Reshaping a nanobody against carboxymethylenebutenolidase

Our target is a bacterial carboxymethylenebutenolidase, possibly just one domain of it. The site we are looking at lies along a helix near the end of the chain, where aromatic and charged side chains sit together.

Here is the target: MVSFHGLLHSPENVSVVKPIRTKILALHGYEDPMVPVSQVTAFENEMTNAHADWQVHVYGNTKHAFTNPQANDPNLGTVYNNVADKRSWVTMKSFFEEIFKT

And here is the starting binder, a nanobody: EVQLVESGGGLVQAGGFLRLSCELRGSTFSFSIDAWFRQAPGKEREFVAGMFSDGSQIEFVKGRFTISRDNAKSTVYLQMSSLKPEDTAIYFCARLLVTIPGGHIHPQFYWGRGTQVTVSS

Structure prediction before any mutation:
Amino acid sequence: MVSFHGLLHSPENVSVVKPIRTKILALHGYEDPMVPVSQVTAFENEMTNAHADWQVHVYGNTKHAFTNPQANDPNLGTVYNNVADKRSWVTMKSFFEEIFKT
Amino acid sequence: EVQLVESGGGLVQAGGFLRLSCELRGSTFSFSIDAWFRQAPGKEREFVAGMFSDGSQIEFVKGRFTISRDNAKSTVYLQMSSLKPEDTAIYFCARLLVTIPGGHIHPQFYWGRGTQVTVSS
Repeated sequence: MVSFHGLLHSPENVSVVKPIRTKILALHGYEDPMVPVSQVTAFENEMTNAHADWQVHVYGNTKHAFTNPQANDPNLGTVYNNVADKRSWVTMKSFFEEIFKT
Repeated sequence: EVQLVESGGGLVQAGGFLRLSCELRGSTFSFSIDAWFRQAPGKEREFVAGMFSDGSQIEFVKGRFTISRDNAKSTVYLQMSSLKPEDTAIYFCARLLVTIPGGHIHPQFYWGRGTQVTVSS
């Protein structure tokens, strides 16, 4: 099941779609083994080149799937982090409040 | 297939009230944000009210409209009071699913077809 507004997949495919007109928020776990630092940097460069309004927030001591309370597989690097979950939720609310009021 | 079905619109006199409903059909997804937008003829669609999944509400500029939710019915409401002719518009329900695949947020908006509200002077 997929529903769609703008991009369907990873930002690496920006060159094959229309210019990004929406605001972008990324919430990233610093120790996420599925998203290397080089991939974060490539994303930031792509958003800058597309002239997008973008933000990347990075949470220390935080891995993949950190907002999912059922994530509990340290070997895969999918681990719930209660602090990062709460912090990212606050940031996400502020992001949408700005979007909806502008 | 996800469908949002608005109802409760109609013709009302200035100073009156209406309650709009937005029912989710075809899915049991938990959405991150429930929202109402409106669009008057010749104008851009504008935000009216919103509610996050934890029940907290996005601050309202208008002060006359209140969003609420009944999770058992998969329905969100917009209670409109002290209606004015300038509130005349098509009102759209929107629900937002936010996913964080690999640390990126790609919001997916679901829109209803809209319900007409007409406020006579």

Numbering runs sequentially along each chain, without an antibody scheme. Every structure and binding outcome you will meet is computed, not measured.

At the start, binder I33, F37, F47, I58 and F109 surround target F100, while binder I33, F52 and L96 meet target F96. Binder D54 and S56 hold target K93. A script makes replacements in the best design so far, which I call the baseline, across the three binding loops, CDR1, CDR2 and CDR3.

We begin with D to N at position 54 in CDR2, plus L to D at 97 and P to T at 107 in CDR3. D54 forms a salt bridge with target K93, L97 has no steady partner, and P107 grazes target F96. With these built in, the target is predicted to find the binder a looser partner. No reliable pose emerges, so contacts cannot tell us why, and we keep the starting design.

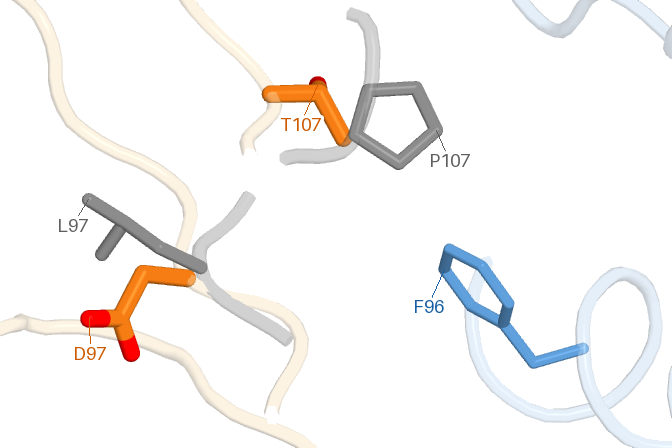
P to T at 107 and L to D at 97, laid onto the earlier pose with target F96, with old side chains gray, new ones orange and target residues blue. Here and below, any dashes link polar atoms that lie close in one sampled model; some don't hold up in repeat predictions, and the text doesn't count them.

Next come S to R at position 30 in CDR1, with V to I at 98 and I to L at 105 in CDR3. Of the old residues, only V98 even brushes the target, at F96. Predicted affinity improves, and this becomes the baseline. In a shifted pose, R30 hydrogen-bonds to the backbone of target T67 and pairs with target D85. I98 meets target M92 and F96, and L105 meets target L25, L27 and M92. Both polar anchoring and hydrophobic burial may contribute.

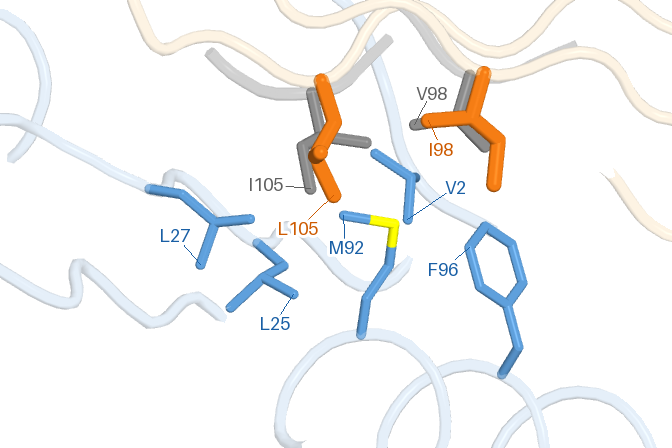
I to L at 105 and V to I at 98, with target L25, L27, M92 and F96.

Now consider H to I at position 104 in CDR3, where the histidine currently rests on target F4. The computed verdict is a gain, and we keep it. The pose moves, and I104 lies against target F43. This replacement stands alone and earns the credit, plausibly because a fully nonpolar side chain suits that hydrophobic surface.

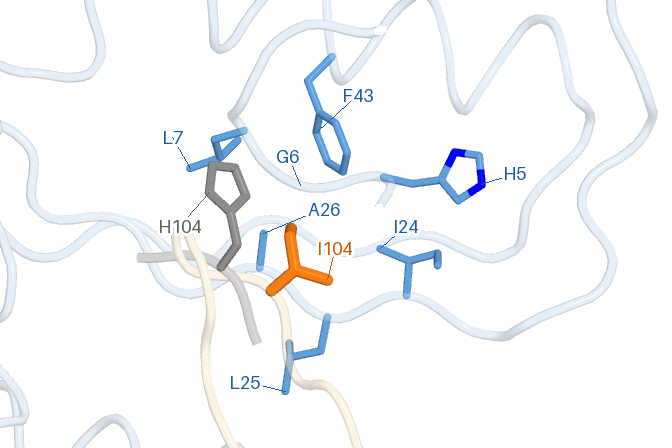
H to I at 104, with target L25, A26 and F43.

The next trial combines F to M at position 31 in CDR1 with L to I at 96 and G to R at 102 in CDR3. F31 touches target T67, W89 and M92, L96 touches target F100, and G102 skims target L7. With these present, modelled binding appears enhanced, so all three carry forward. M31 retains target W89 and M92, I96 retains target F100, and R102 hydrogen-bonds to target Q39. The flexible methionine or the new bond might help, but we cannot separate them.

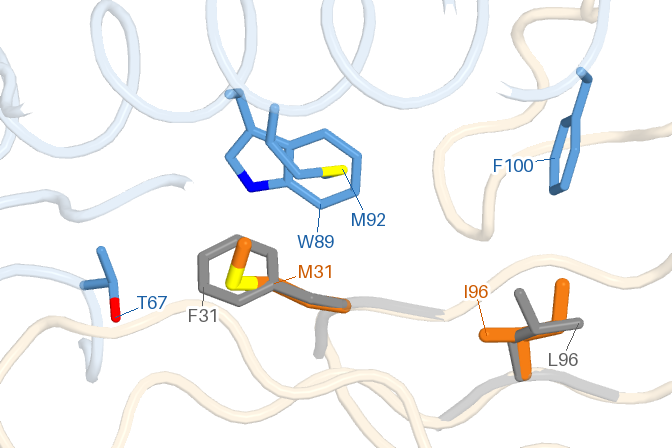
F to M at 31 and L to I at 96, the old binder laid onto the new pose, with target T67, W89, M92 and F100.

In CDR2, we try D to N at position 54 and I to L at 58. D54 contacts target W89 and K93, and I58 lies on target E97 and F100. The outcome is a predicted loss of binding, and the baseline stays. L58 keeps the same partners, but neutral N54 gives up the salt bridge to target K93, and binder S56 loses its bond to that lysine as the pose shifts. Disturbing this polar cluster may be the cost here.

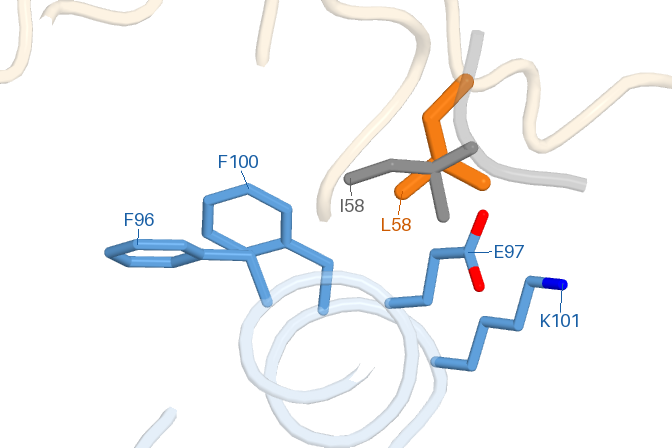
I to L at 58, with target E97 and F100.

Take those same two replacements and add S to D at position 56, whose serine hydrogen-bonds to target K93. The target is expected to find this binder a looser partner than the baseline, so we set it aside. D56 takes over the salt bridge to target K93, while the pose shifts and binder F52 leaves target M92. Apparently, supplying the charge from a nearby position is not enough in this setting.

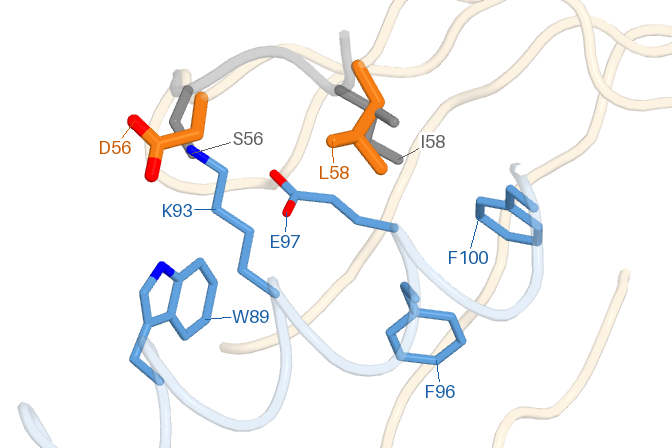
I to L at 58 and S to D at 56, with target K93, E97 and F100.

Now pair I to L at position 58 with Q to K at 57. Q57 only grazes target E97, while I58 rests on target E97 and F100. Predicted affinity improves, and both are kept. L58 holds the same partners and K57 has no steady one, but in the adjusted pose binder F60 reaches target E97 and binder I98 reaches target M92. The benefit may be indirect, through how the nanobody sits.

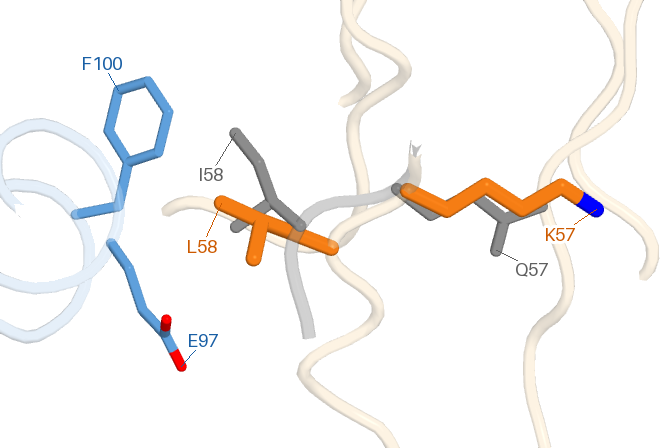
I to L at 58 and Q to K at 57, with target E97 and F100.

What about L to K at position 58 and I to K at 98? L58 lies against target E97 and F100, and I98 against target M92 and F96. The computed verdict is a large loss, and neither is kept. There is no trustworthy pose to inspect, but burying charges against largely hydrophobic partners is probably expensive.

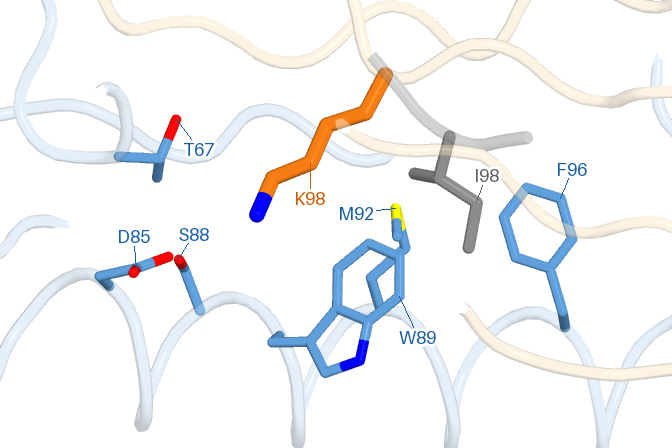
I to K at 98, with target W89, M92 and F96.

Within CDR3, we try I to Y at position 96, R to Y at 102 and L to I at 105. I96 touches target F100, and R102 brushes target V35 and Q39. L105 shares a backbone hydrogen bond with target L25 and nestles among target L25, M92, F95 and F96. With these replacements, modelled binding appears greatly diminished, and the baseline stands. The loop relocates, with Y96 on target M1 and F96, Y102 on target L7, and I105 on target M1, S3 and L8. Backbone bonds to target L25 and L27 both vanish, a likely source of the damage.

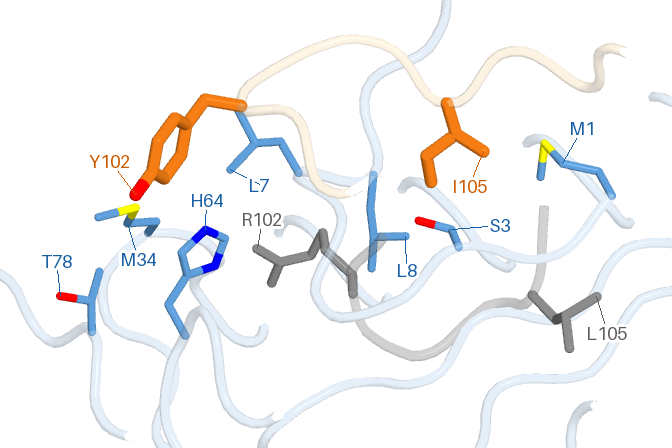
L to I at 105 and R to Y at 102, the old binder laid onto the new pose, with target M1, S3, L7 and L8.

Here is R to Y at position 102 alone, replacing that light touch on target V35 and Q39. The outcome is no real change in predicted binding, so arginine stays. Y102 settles against target V35 and H64 without evident benefit. This suggests that the previous loss owed more to the replacements at 96 or 105, or to the combination.

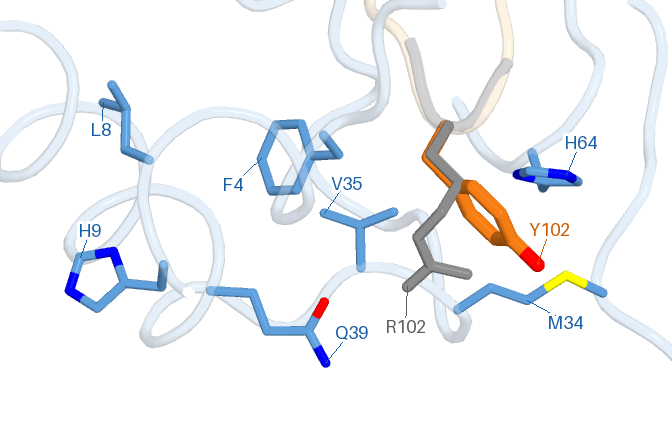
R to Y at 102, with target V35, Q39 and H64.

Next are I to L at position 98, R to F at 102 and L to P at 105. I98 contacts target M92 and F96, R102 skims target V35 and Q39, and L105 spans target L25 and the helix. The target is predicted to find this a far looser partner, and we discard it. L98 keeps its contacts and F102 grazes target H64, but P105 holds nothing steadily. Proline lacks both a backbone amide hydrogen and leucine's reach, making it the leading suspect.

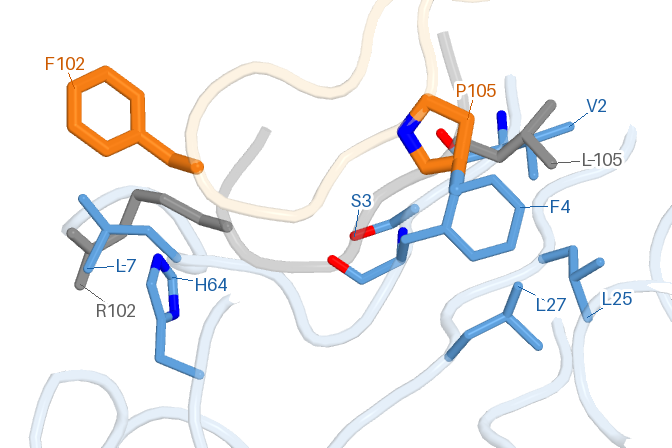
L to P at 105 and R to F at 102, with target L25, L27 and H64.

Still in CDR3, take I to L at position 100 and P to T at 107. Binder I100 just reaches target L27 and T67, and P107 rests on target F96. Predicted affinity improves, giving a new baseline. L100 now sits against target L27, and T107 keeps target F96. Leucine's shape may fit the target strand better, although contacts elsewhere also change, including the loss of the salt bridge from binder R30 to target D85.

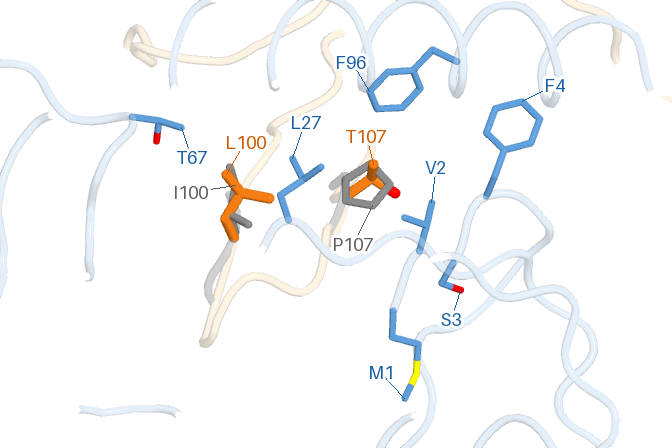
P to T at 107 and I to L at 100, with target L27, T67 and F96.

We turn to I to T at position 33 in CDR1, with S to G at 56 and L to V at 58. I33 touches target F96 and F100, S56 bonds to target K93, and L58 touches target E97. The computed verdict is a large loss, so the baseline holds. No dependable pose results. My inference is that smaller side chains, one newly polar, give up too much of the hold on the helix.

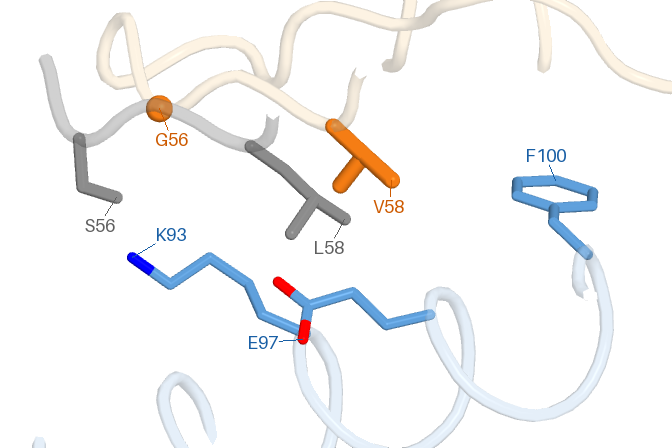
L to V at 58 and S to G at 56, with target K93, E97 and F100.

Now try S to Q at position 56 and L to W at 100, where the old residues contact target K93 and L27 respectively. In their presence, modelled binding appears sharply diminished, and both are dropped. Yet Q56 still bonds to target K93, and W100 touches target L27 and M92. Binder L105 loses target M92, so the bulky tryptophan may crowd it, but the contacts hardly explain so large a fall.

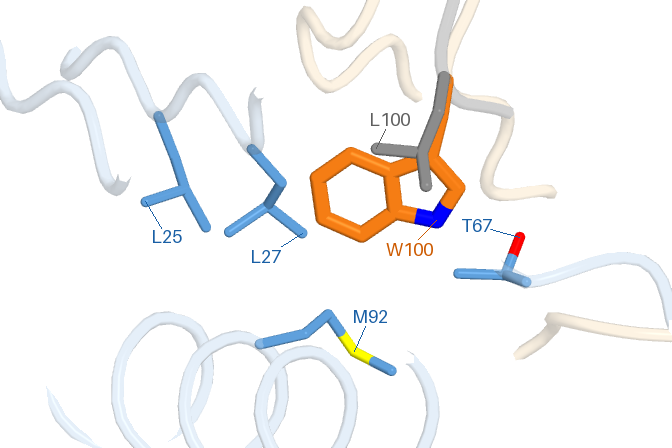
L to W at 100, with target L25, L27, T67 and M92.

We revisit D to N at position 54 and S to D at 56 on the present baseline. Both old residues engage target K93, and D54 also hydrogen-bonds to target W89. The outcome is essentially unchanged predicted binding, and the baseline stays. N54 rests on target W89, and binder D56 and L58 on target K93, without a salt bridge. That bridge therefore seems dispensable in this setting.

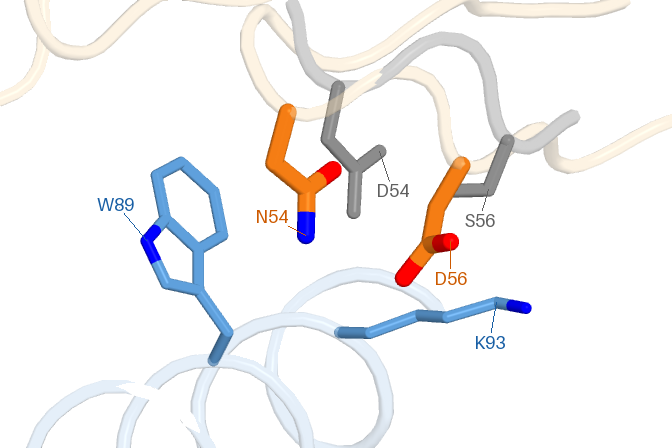
D to N at 54 and S to D at 56, with target W89 and K93.

Consider R to I at position 30, F to H at 52 in CDR2, and L to I at 100. R30 holds the target loop from T67 to P69, F52 lies on target K93 and F96, and L100 meets target L27. The target is expected to find this a much looser partner, so none is kept. I30 and I100 make only glancing contacts, and H52 trades target F96 for W89. Weakening three separate holds plausibly adds up.

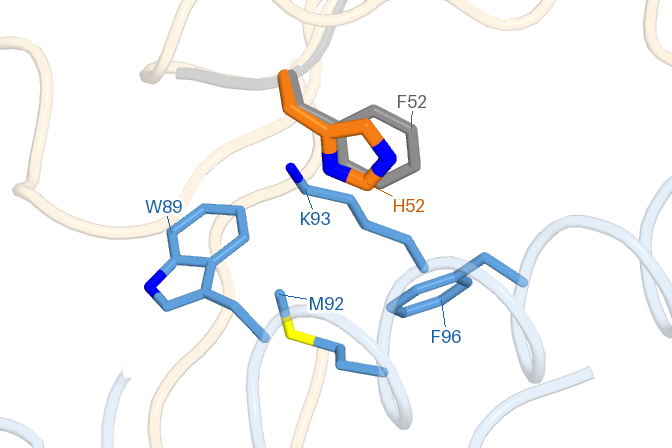
F to H at 52, with target W89, M92, K93 and F96.

The best design overall is thus the baseline that acquired L100 and T107. It is predicted to bind far better than the start, with a confidently modelled interface.

Here is its sequence: EVQLVESGGGLVQAGGFLRLSCELRGSTFRMSIDAWFRQAPGKEREFVAGMFSDGSKLEFVKGRFTISRDNAKSTVYLQMSSLKPEDTAIYFCARILITLPRGILHTQFYWGRGTQVTVSS

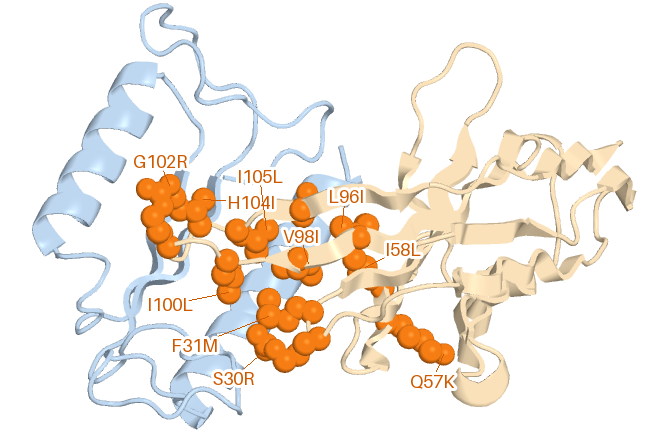
The whole final complex, with the target pale blue, the binder pale orange, and side chains that differ from the start as orange spheres.

So what does this target want? The predictions favor hydrophobic cover over target F96 and F100, supplied by binder aromatics at 37, 47, 52 and 60 and isoleucines at 33, 96 and 98. They favor a CDR3 lying along the target strand, with binder G103 and L105 making backbone bonds to target L27 and L25, leucine at binder position 100, and isoleucine at 104 against target F43. That isoleucine is the only gain isolated by a single replacement.

Around this core, the favored design puts binder R30 on the target's T67 loop, M31 on target W89 and M92, small polar residues at 54 and 56 beside target K93, and L58 against target E97. Binder position 102 accepts arginine or tyrosine about equally.

The predictions discourage lysines at binder positions 58 and 98, proline or isoleucine at 105, tryptophan at 100, and more polar residues at 33 and 52. Each of those warnings comes from replacements made together, so treat the individual residues as suspects.